The target, a bacterial DUF2190 family protein: MANLTASRPDQQKDGILLDVDLAPATKVFSGSIVSTNAAGFAKKGADVAGEKFAGVAMETADSNIAAQSYVRVWREGSFSFPIVGATQAAVGKPVYAVDDNVVGLTTTNLVLVGTVVKFVSATEVRVKI

The starting antibody Fv: VH: QVQLQESGPGLVKPSETLSLTCTVSGFSISDYDWHWVRQAPGKGLEWLGVIHPDGYADYNTPFTSRLTISVDTSKNQFSLKLSSVTAADTAVYYCARADRNSLDHWGQGTLVTVSS VL: EIVLTQSPDFQSVTPKEKVTITCRASQSVYKYLHWYQQKPDQSPKLLIKHISELESGIPSRFSGSGSGTDFTLTINSLEAEDAATYYCQQAIGQYLTFGQGTKLEIK

The two are predicted to dock like this:
């Protein structure tokens, strides 16, 4: 019943940045991994079932501050993250949120952040989100 | 109840290929990660590798040239092949399920002896 | 490679005593540190996941603690059935590793 019966006009947005509404009583730091909870609200990235990667926070946001009901995130690009026990062989492999800062190569973690594009050291990789 | 059982020859000649199969019952193999771990007599646990439901595998560094782990979803099984074995490969071989990143279910283990 | 070093390698213990086993990682493993018990001639069994989360069916006398690089498995009031080898394992790195093991025997 709700299927389209005609073409839909669409206006492309650039898509590099997205504003995501913050969960209540939530603070997110600039440069951090941001995820959405099951209800679709932004929070600190974490290894939690039912959550999805939202992006990398462009700026610090705190929903306890009246004018800060959302966090702006980068949805594209590559970013450096701390990691544990990486080698050059990590390039091309997926990484997942350990917390809002660190990524891990264990593929059973639940929140996929992106793919390693550069090995910097055993403790640092560059990730394309 | 998830149950894992290793099967395969208990004796393998040097330079040949060690081949083991883990049969999984109680759950679909497609939902978890599956590991092989071995233990030489009197020694500690040594992680060999993992296979994921999509067929992606990772192998411990010393084994990258000799080890293949594969999955057969139609039989609910995953397998290990270790080529060019020597006496140093004599061990009890365990298959295990990972729930996320901990090995929460283990097979009984099977001793494989590499001897002429 | 992330090296896990357990201490002690071996301990002879008296029933009812409190036993502690340590695991030290060569670099931070965050929460991804697990403990296994292996009784003689048996498969390993998961005891504790993510530092301190007791696996279902494991007696409450077992507990885990620690953070970062230093971790402890504690058995409050040892029982005879706890005679086994205990292993820590990290799951943060690209490849999983186990500690060398700590064997507990009953005096």
């Amino acid at each position: 019943m709700a299927n389209l019966t005609a073409s839909r006009p669409d206006q492309q947005k650039d898509g590099i940045l997205l504003d995501v509404d913050l969960a209540p009583a939530t603070k997110v730091f600039s440069g951090s991994i941001v995820s959405t909870n099951a209800a679709g609200f932004a929070k600190k990235g974490a290894d939690v079932a039912g959550e999805k990667f939202a992006g990398v926070a462009m700026e610090t946001a705190d929903s306890n501050i009246a004018a800060q009901s959302y966090v702006r995130v980068w949805r594209e690009g590559s970013f450096s993250f701390p990691i544990v026990g990486a080698t050059q062989a990590a390039v091309g492999k997926p990484v997942y949120a350990v917390d809002d800062n660190v990524v891990g190569l264990t593929t059973t973690n639940l929140v996929l952040v992106g793919t390693v594009v550069k090995f910097v050291s055993a403790t640092e990789v560059r990730v394309k989100i | 109840q998830v149950q894992l059982q290793e099967s395969g020859p208990g004796l393998v000649k040097p330079s040949e290929t060690l081949s083991l199969t883990c049969t999984v019952s109680g759950f679909s193999i497609s939902d978890y990660d599956w590991h092989w771990v071995r233990q030489a007599p009197g020694k500690g646990l040594e992680w060999l590798g993992v296979i994921h439901p999509d067929g992606y595998a990772d192998y411990n560094t010393p084994f990258t040239s000799r080890l293949t782990i594969s999955v057969d979803t139609s039989k609910n099984q995953f397998s290990l092949k270790l080529s060019s074995v020597t006496a140093a490969d004599t061990a009890v071989y365990y298959c295990a399920r990972a729930d996320r990143n901990s090995l929460d279910h283990w097979g009984q283990g099977t001793l494989v002896t590499v001897s002429s | 490679e992330i090296v896990l070093t357990q201490s002690p390698d071996f301990q002879s213990v008296t029933p009812k005593e409190k036993v502690t086993i340590t695991c030290r990682a060569s670099q931070s493993v965050y929460k991804y540190l697990h403990w296994y018990q292996q009784k003689p001639d048996q498969s390993p069994k998961l005891l504790i996941k993510h530092i301190s989360e007791l696996e279902s069916g494991i007696p409450s006398r077992f507990s885990g603690s620690g953070s970062g690089t230093d971790f402890t498995l504690t058995i409050n009031s040892l029982e005879a059935e706890d005679a086994a080898t205990y292993y820590c394992q990290q799951a943060i790195g690209q490849y999983l590793t186990f500690g060398q093991g700590t064997k507990l025997e009953i005096k």

The site consisted mostly of target loops, around Asp47, Val84 to Thr87, and Val98 to Leu110, with Lys93 on a strand. The light chain covered a hydrophobic patch formed by Val84, Val98 and Val102, while the heavy chain reached Lys93 and the loop around Thr108. Both chains met Asp47.

Binder residues carry the prefix H: (heavy) or L: (light), target residues have no prefix, and numbering runs sequentially along each chain. All structures and outcomes were computed rather than measured, so every effect on binding is a prediction.

## Mutant 1: H:Tyr56Arg

H:Tyr56Arg, in CDR-H2, ranked lower than the starting design, which served as the first baseline. The tyrosine had packed against Lys93, whereas the arginine could not be placed reliably. The change probably traded a useful aromatic surface for a positive charge beside a positive target residue.

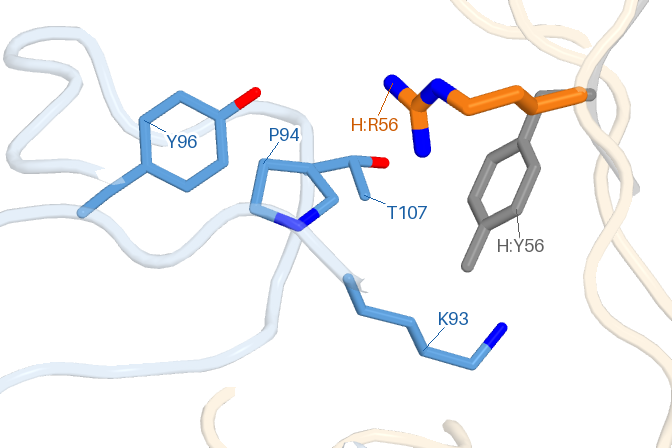
H:Tyr56Arg, with the old side chain in gray, the new one in orange, and target residues including Lys93 and Pro94 in blue. Throughout, dashed lines are the polar contacts of just the one model drawn; a bond that most other predictions lack is treated as absent in the text.

## Mutant 2: L:Gln94His

With L:Gln94His, in CDR-L3, predicted binding was weaker. Glutamine had hydrogen-bonded to Thr87 and rested against Leu105. The histidine's position was uncertain, but its rigid ring may be unable to put a polar group where the flexible amide did.

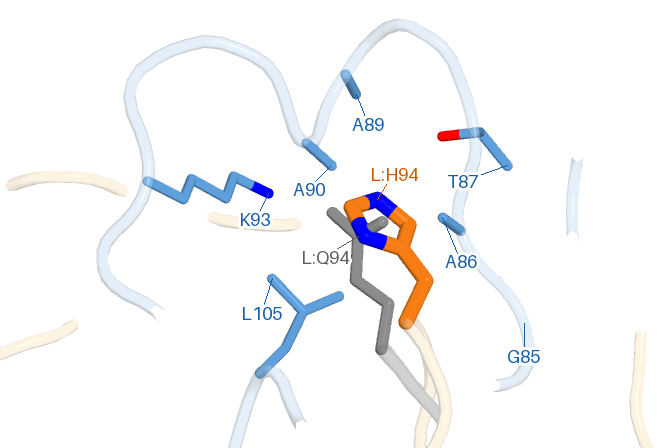
L:Gln94His with target Gly85, Thr87 and Leu105.

## Mutant 3: H:Arg100Leu

The CDR-H3 change H:Arg100Leu was predicted to be neutral and was not adopted. Leucine lost the salt bridge to Asp47 but kept the backbone hydrogen bond to Thr108 and the packing against Leu110. This suggested that the charge was dispensable as long as the backbone and aliphatic contacts remained.

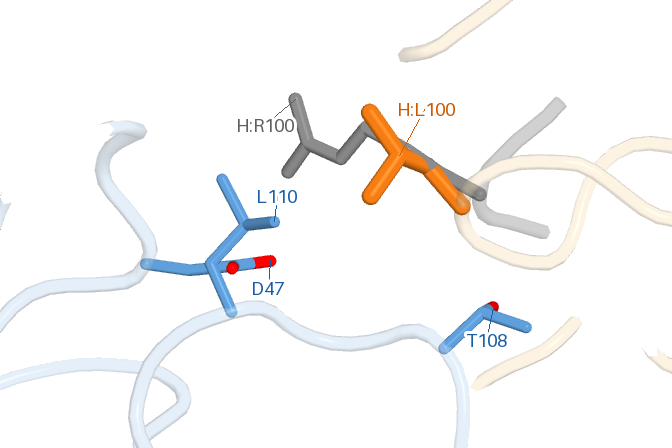
H:Arg100Leu with target Asp47, Thr108 and Leu110.

## Mutant 4: L:Gln94Val

L:Gln94Val was inferior to the baseline by the score. No dependable geometry emerged for valine. Short, branched and nonpolar, it could not supply a side-chain hydrogen bond to Thr87, a likely reason for the decline.

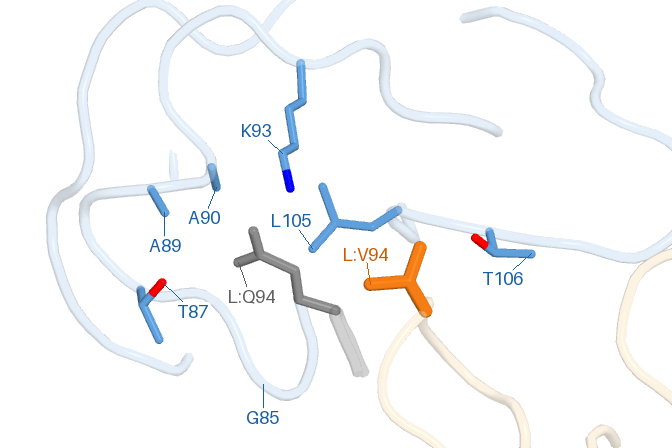
L:Gln94Val with target Thr87, Ala90 and Leu105.

## Mutant 5: L:Tyr30Asn

L:Tyr30Asn, in CDR-L1, weakened the modelled interaction. The tyrosine had lain across Val84, Val98 and Val102, while the asparagine's placement was unresolved. A small polar amide was presumably a poor cover for these valines.

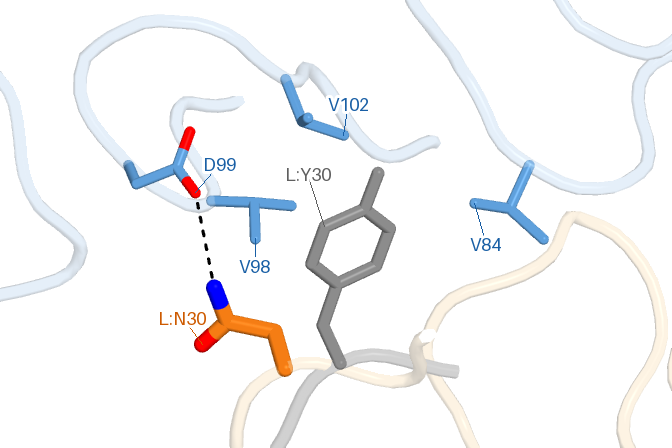
L:Tyr30Asn with target Val84, Val98 and Val102.

## Mutant 6: H:Arg100Asp + L:Ile92Leu

Together, H:Arg100Asp + L:Ile92Leu ranked lower. The arginine had paired with Asp47 and the CDR-L3 isoleucine had packed against Val84, but neither replacement was positioned with confidence. Aspartate might repel Asp47, and leucine's different branching might fit Val84 less well. The two effects could not be separated.

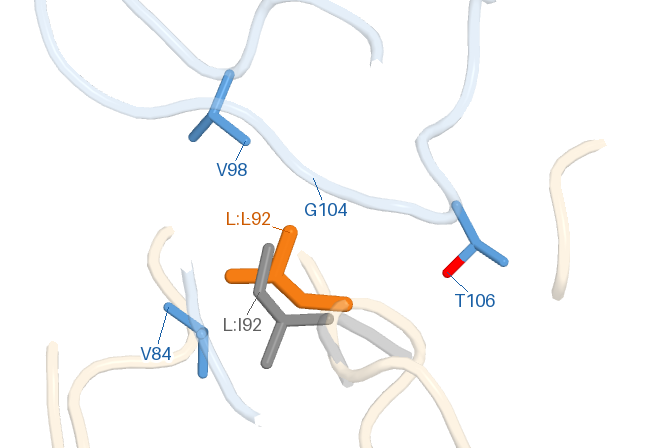
L:Ile92Leu with target Val84, Val98 and Thr106.

## Mutant 7: L:Gly93Ala

L:Gly93Ala, in CDR-L3, ranked far higher and became the baseline. Glycine had only grazed Val84 and Thr106. Alanine packed against Val84, and neighbouring L:Gln94 gained a main-chain hydrogen bond with the backbone of Gly85. The methyl group probably added hydrophobic contact while restricting the loop to a shape suited to backbone pairing.

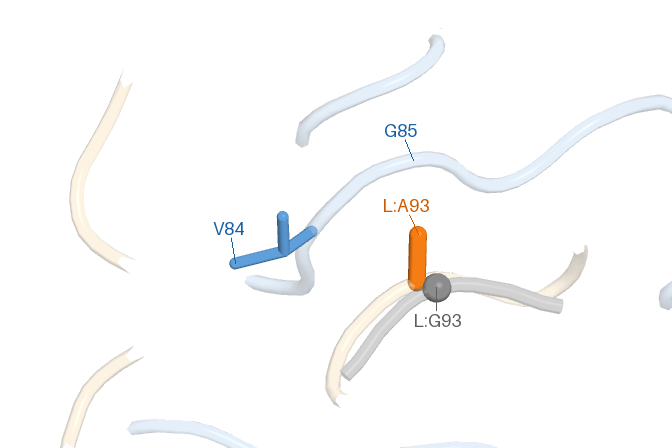
L:Gly93Ala with target Val84 and Gly85.

## Mutant 8: L:Tyr30Lys

L:Tyr30Lys was predicted to be deleterious relative to the new baseline. Lysine formed a salt bridge with Asp99 and still touched Val102, but the tyrosine's contact with Val98 disappeared, as did the hydrogen bond from L:Lys31 to the Asp47 backbone. As with asparagine, losing the ring seemed costly, even with a charge pair in exchange.

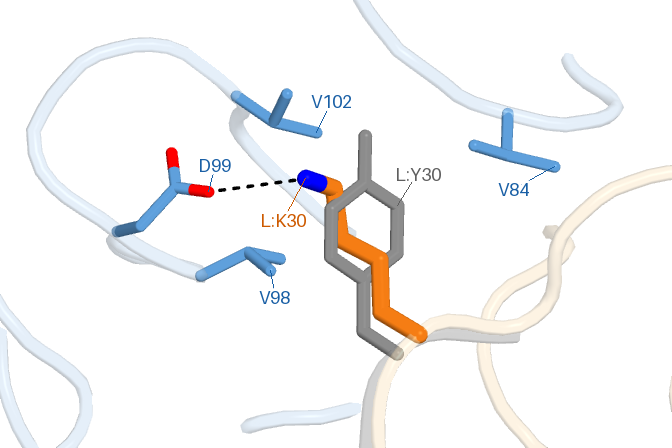
L:Tyr30Lys with target Val98, Asp99 and Val102.

## Mutant 9: L:Ile92Gln

L:Ile92Gln made predicted binding much weaker. In the baseline, isoleucine sat against both Val84 and Val98. Glutamine had no well-defined placement, and the likely difficulty was burying a polar amide against a surface with little to satisfy its hydrogen bonds.

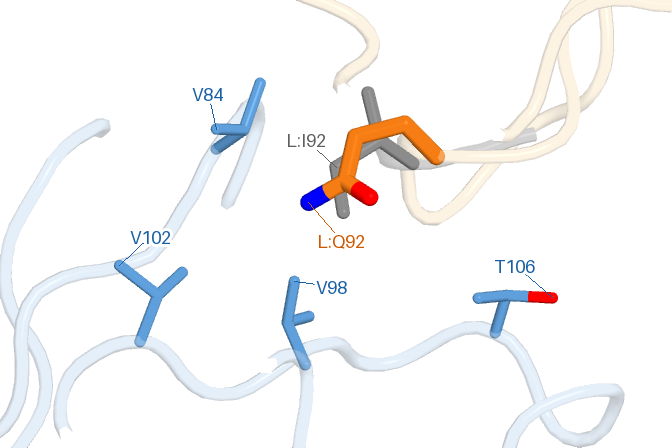
L:Ile92Gln with target Val84, Val98 and Val102.

## Mutant 10: L:Gln94Tyr

L:Gln94Tyr was far inferior by the score. By now the glutamine paired with the Gly85 backbone, hydrogen-bonded to both the backbone and side chain of Thr87, and packed against Ala90 and Leu105. Tyrosine could not be modelled reliably. Alongside histidine and valine, it suggested that this spot needed glutamine's particular reach and amide group.

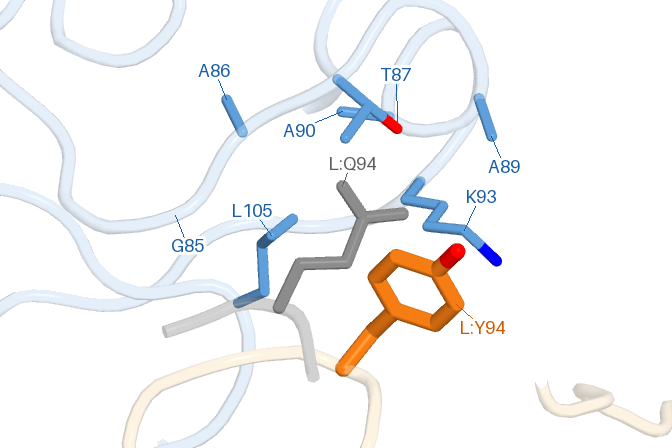
L:Gln94Tyr with target Gly85, Thr87, Ala90 and Leu105.

## Mutant 11: H:His52Asp

After H:His52Asp, in CDR-H2, the modelled interaction got weaker. Histidine had leaned on Thr107, whereas aspartate made no lasting target contact. H:Tyr56 also lost its packing against Lys93 and Pro94, and L:Tyr95 its hydrogen bond to Thr87. A new bond from L:His50 to Thr108 apparently did not compensate, so H:His52 may have helped seat the surrounding interface.

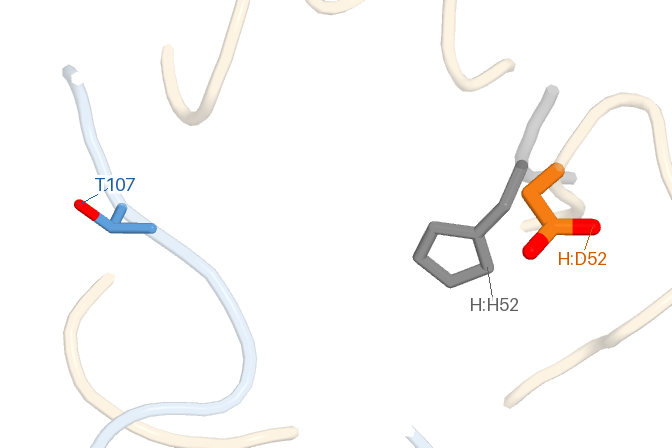
H:His52Asp with target Thr107.

## Mutant 12: H:His52Tyr + L:Tyr95Ile

The pair H:His52Tyr + L:Tyr95Ile ranked below the baseline. H:Tyr52 gave up the Thr107 contact and only brushed Lys93 and Thr106. In CDR-L3, L:Ile95 lost the hydrogen bond and packing with Thr87 and scarcely reached Gly85.

Elsewhere, H:Tyr56 left Pro94, although L:Tyr32 gained contact with Thr107, L:His50 with Thr108, and L:Ala93 with Gly85. The losses seemed to outweigh these gains, but neither change could be blamed alone.

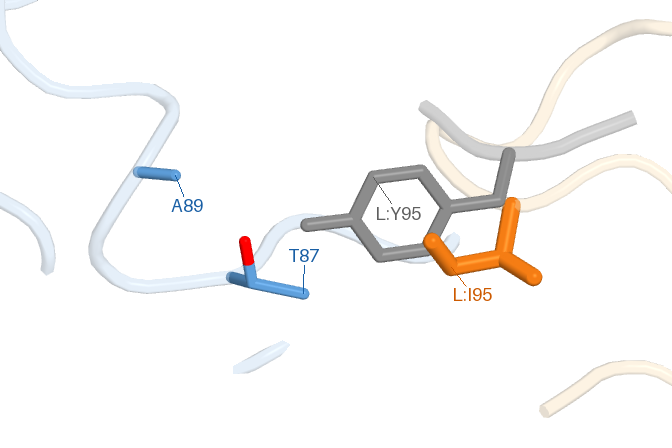
L:Tyr95Ile with target Thr87 and Ala89.

## Mutant 13: H:Pro53Lys

H:Pro53Lys, in CDR-H2, was predicted to be beneficial and was carried forward. Neither residue held a persistent contact with the target, so the contacts did not explain the gain. Release of proline's backbone constraint was one possibility.

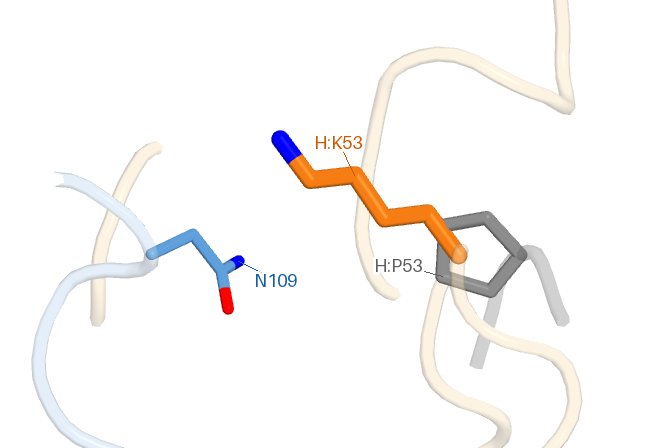
H:Pro53Lys with target Asn109.

## Mutant 14: H:Asp54Leu + H:Ala57Thr

The CDR-H2 pair H:Asp54Leu + H:Ala57Thr was superior by the score, and both changes entered the baseline. Aspartate had skimmed Pro94 and Tyr96, and leucine skimmed only Pro94. Threonine preserved alanine's backbone hydrogen bond to Lys93. Meanwhile, L:Tyr32 gained packing against Asp47, and H:Arg100 lost its salt bridge there. These shifts offered no clear explanation, and neither change was tested alone.

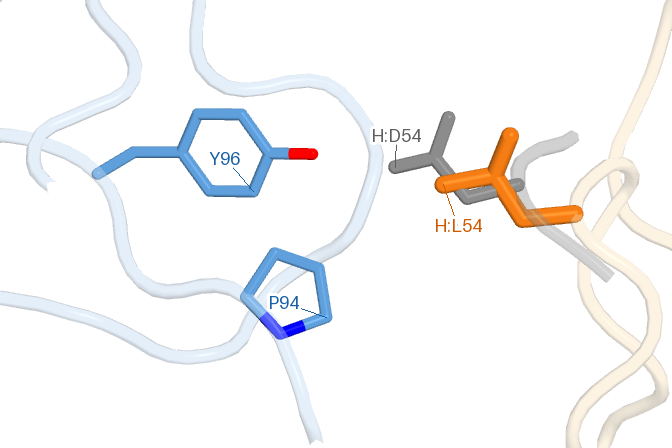
H:Asp54Leu with target Pro94 and Tyr96.

## Mutant 15: H:Asp99Lys + L:Ala91Arg

With H:Asp99Lys + L:Ala91Arg, in CDR-H3 and CDR-L3, predicted binding was weaker. Neither H:Asp99 nor its replacement engaged the target consistently. L:Arg91 kept the backbone hydrogen bond to Thr106 and added packing there, while H:Asn101 gained a bond to the Thr107 backbone.

However, Asp47 lost its salt bridge with L:Lys31 and its packing with L:Tyr32, and L:Tyr95 lost its bond to Thr87. The added bulk or positive charge of either change may have displaced the light-chain loops.

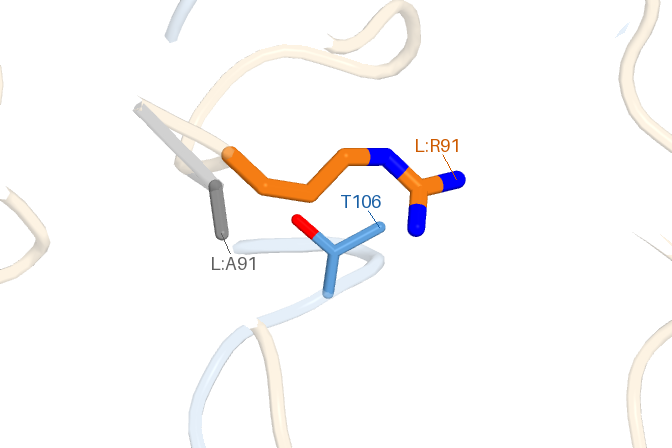
L:Ala91Arg with target Thr106.

## Mutant 16: H:Asn101Tyr

H:Asn101Tyr, in CDR-H3, strengthened the modelled interaction and was kept. Asparagine had made only glancing contact with Thr106, Thr108 and Asn109, whereas tyrosine packed against Thr106. H:Lys53 and H:Asp99 gained hydrogen bonds to Asn109, and H:Arg100 recovered its salt bridge with Asp47 as L:Lys31 lost its contacts there. The larger ring plausibly settled the heavy chain against this target loop.

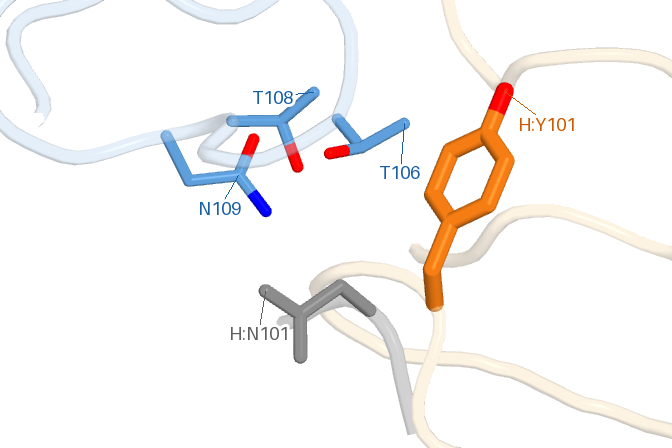
H:Asn101Tyr with target Thr106, Thr108 and Asn109.

## The highest-ranked design

Mutant 16 was the best of the series and ranked far higher than the start, with a confidently predicted interface. It carried H:Pro53Lys + H:Asp54Leu + H:Ala57Thr + H:Asn101Tyr + L:Gly93Ala.

Its sequence: VH: QVQLQESGPGLVKPSETLSLTCTVSGFSISDYDWHWVRQAPGKGLEWLGVIHKLGYTDYNTPFTSRLTISVDTSKNQFSLKLSSVTAADTAVYYCARADRYSLDHWGQGTLVTVSS VL: EIVLTQSPDFQSVTPKEKVTITCRASQSVYKYLHWYQQKPDQSPKLLIKHISELESGIPSRFSGSGSGTDFTLTINSLEAEDAATYYCQQAIAQYLTFGQGTKLEIK

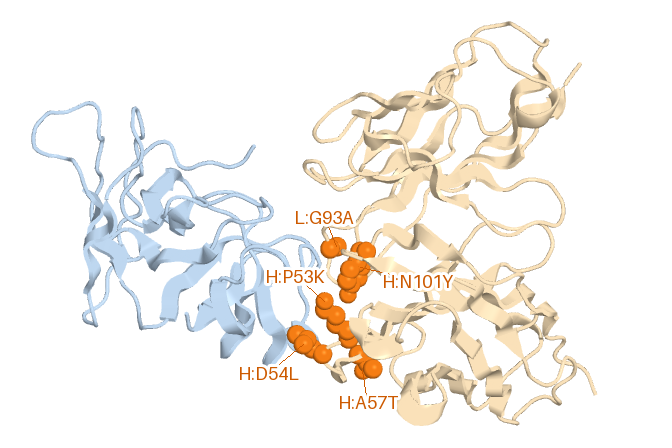
The whole final complex, with the target in pale blue, the binder in pale orange, and side chains that differ from the start as orange spheres.

## What the predictions favored

On the light chain, the predictions favored hydrophobic cover for the target's valine patch, from aromatic L:Tyr30 and branched L:Ile92. Beside these, L:Ala93 was much preferred to glycine. L:Gln94, bonded to Gly85 and Thr87, outranked every replacement tried. L:Tyr32 and L:Tyr95 added hydrogen bonds to Asp47 and Thr87, respectively, though neither was tested in isolation.

On the heavy chain, the favored arrangement put H:Tyr56 and acidic H:Asp58 against Lys93, and aromatic H:Tyr101 against Thr106. It retained H:His52 and preferred H:Lys53 to proline, while H:Leu54 and H:Thr57 were supported only as a pair. H:Arg100 could give way to leucine in the starting design with little predicted effect.

The predictions argued against replacing the residues over the valines with amides or charged groups, putting arginine in place of the ring beside Lys93, or substituting L:Gln94. A new salt bridge or hydrogen bond was no assurance of stronger predicted binding when existing packing was lost along the way.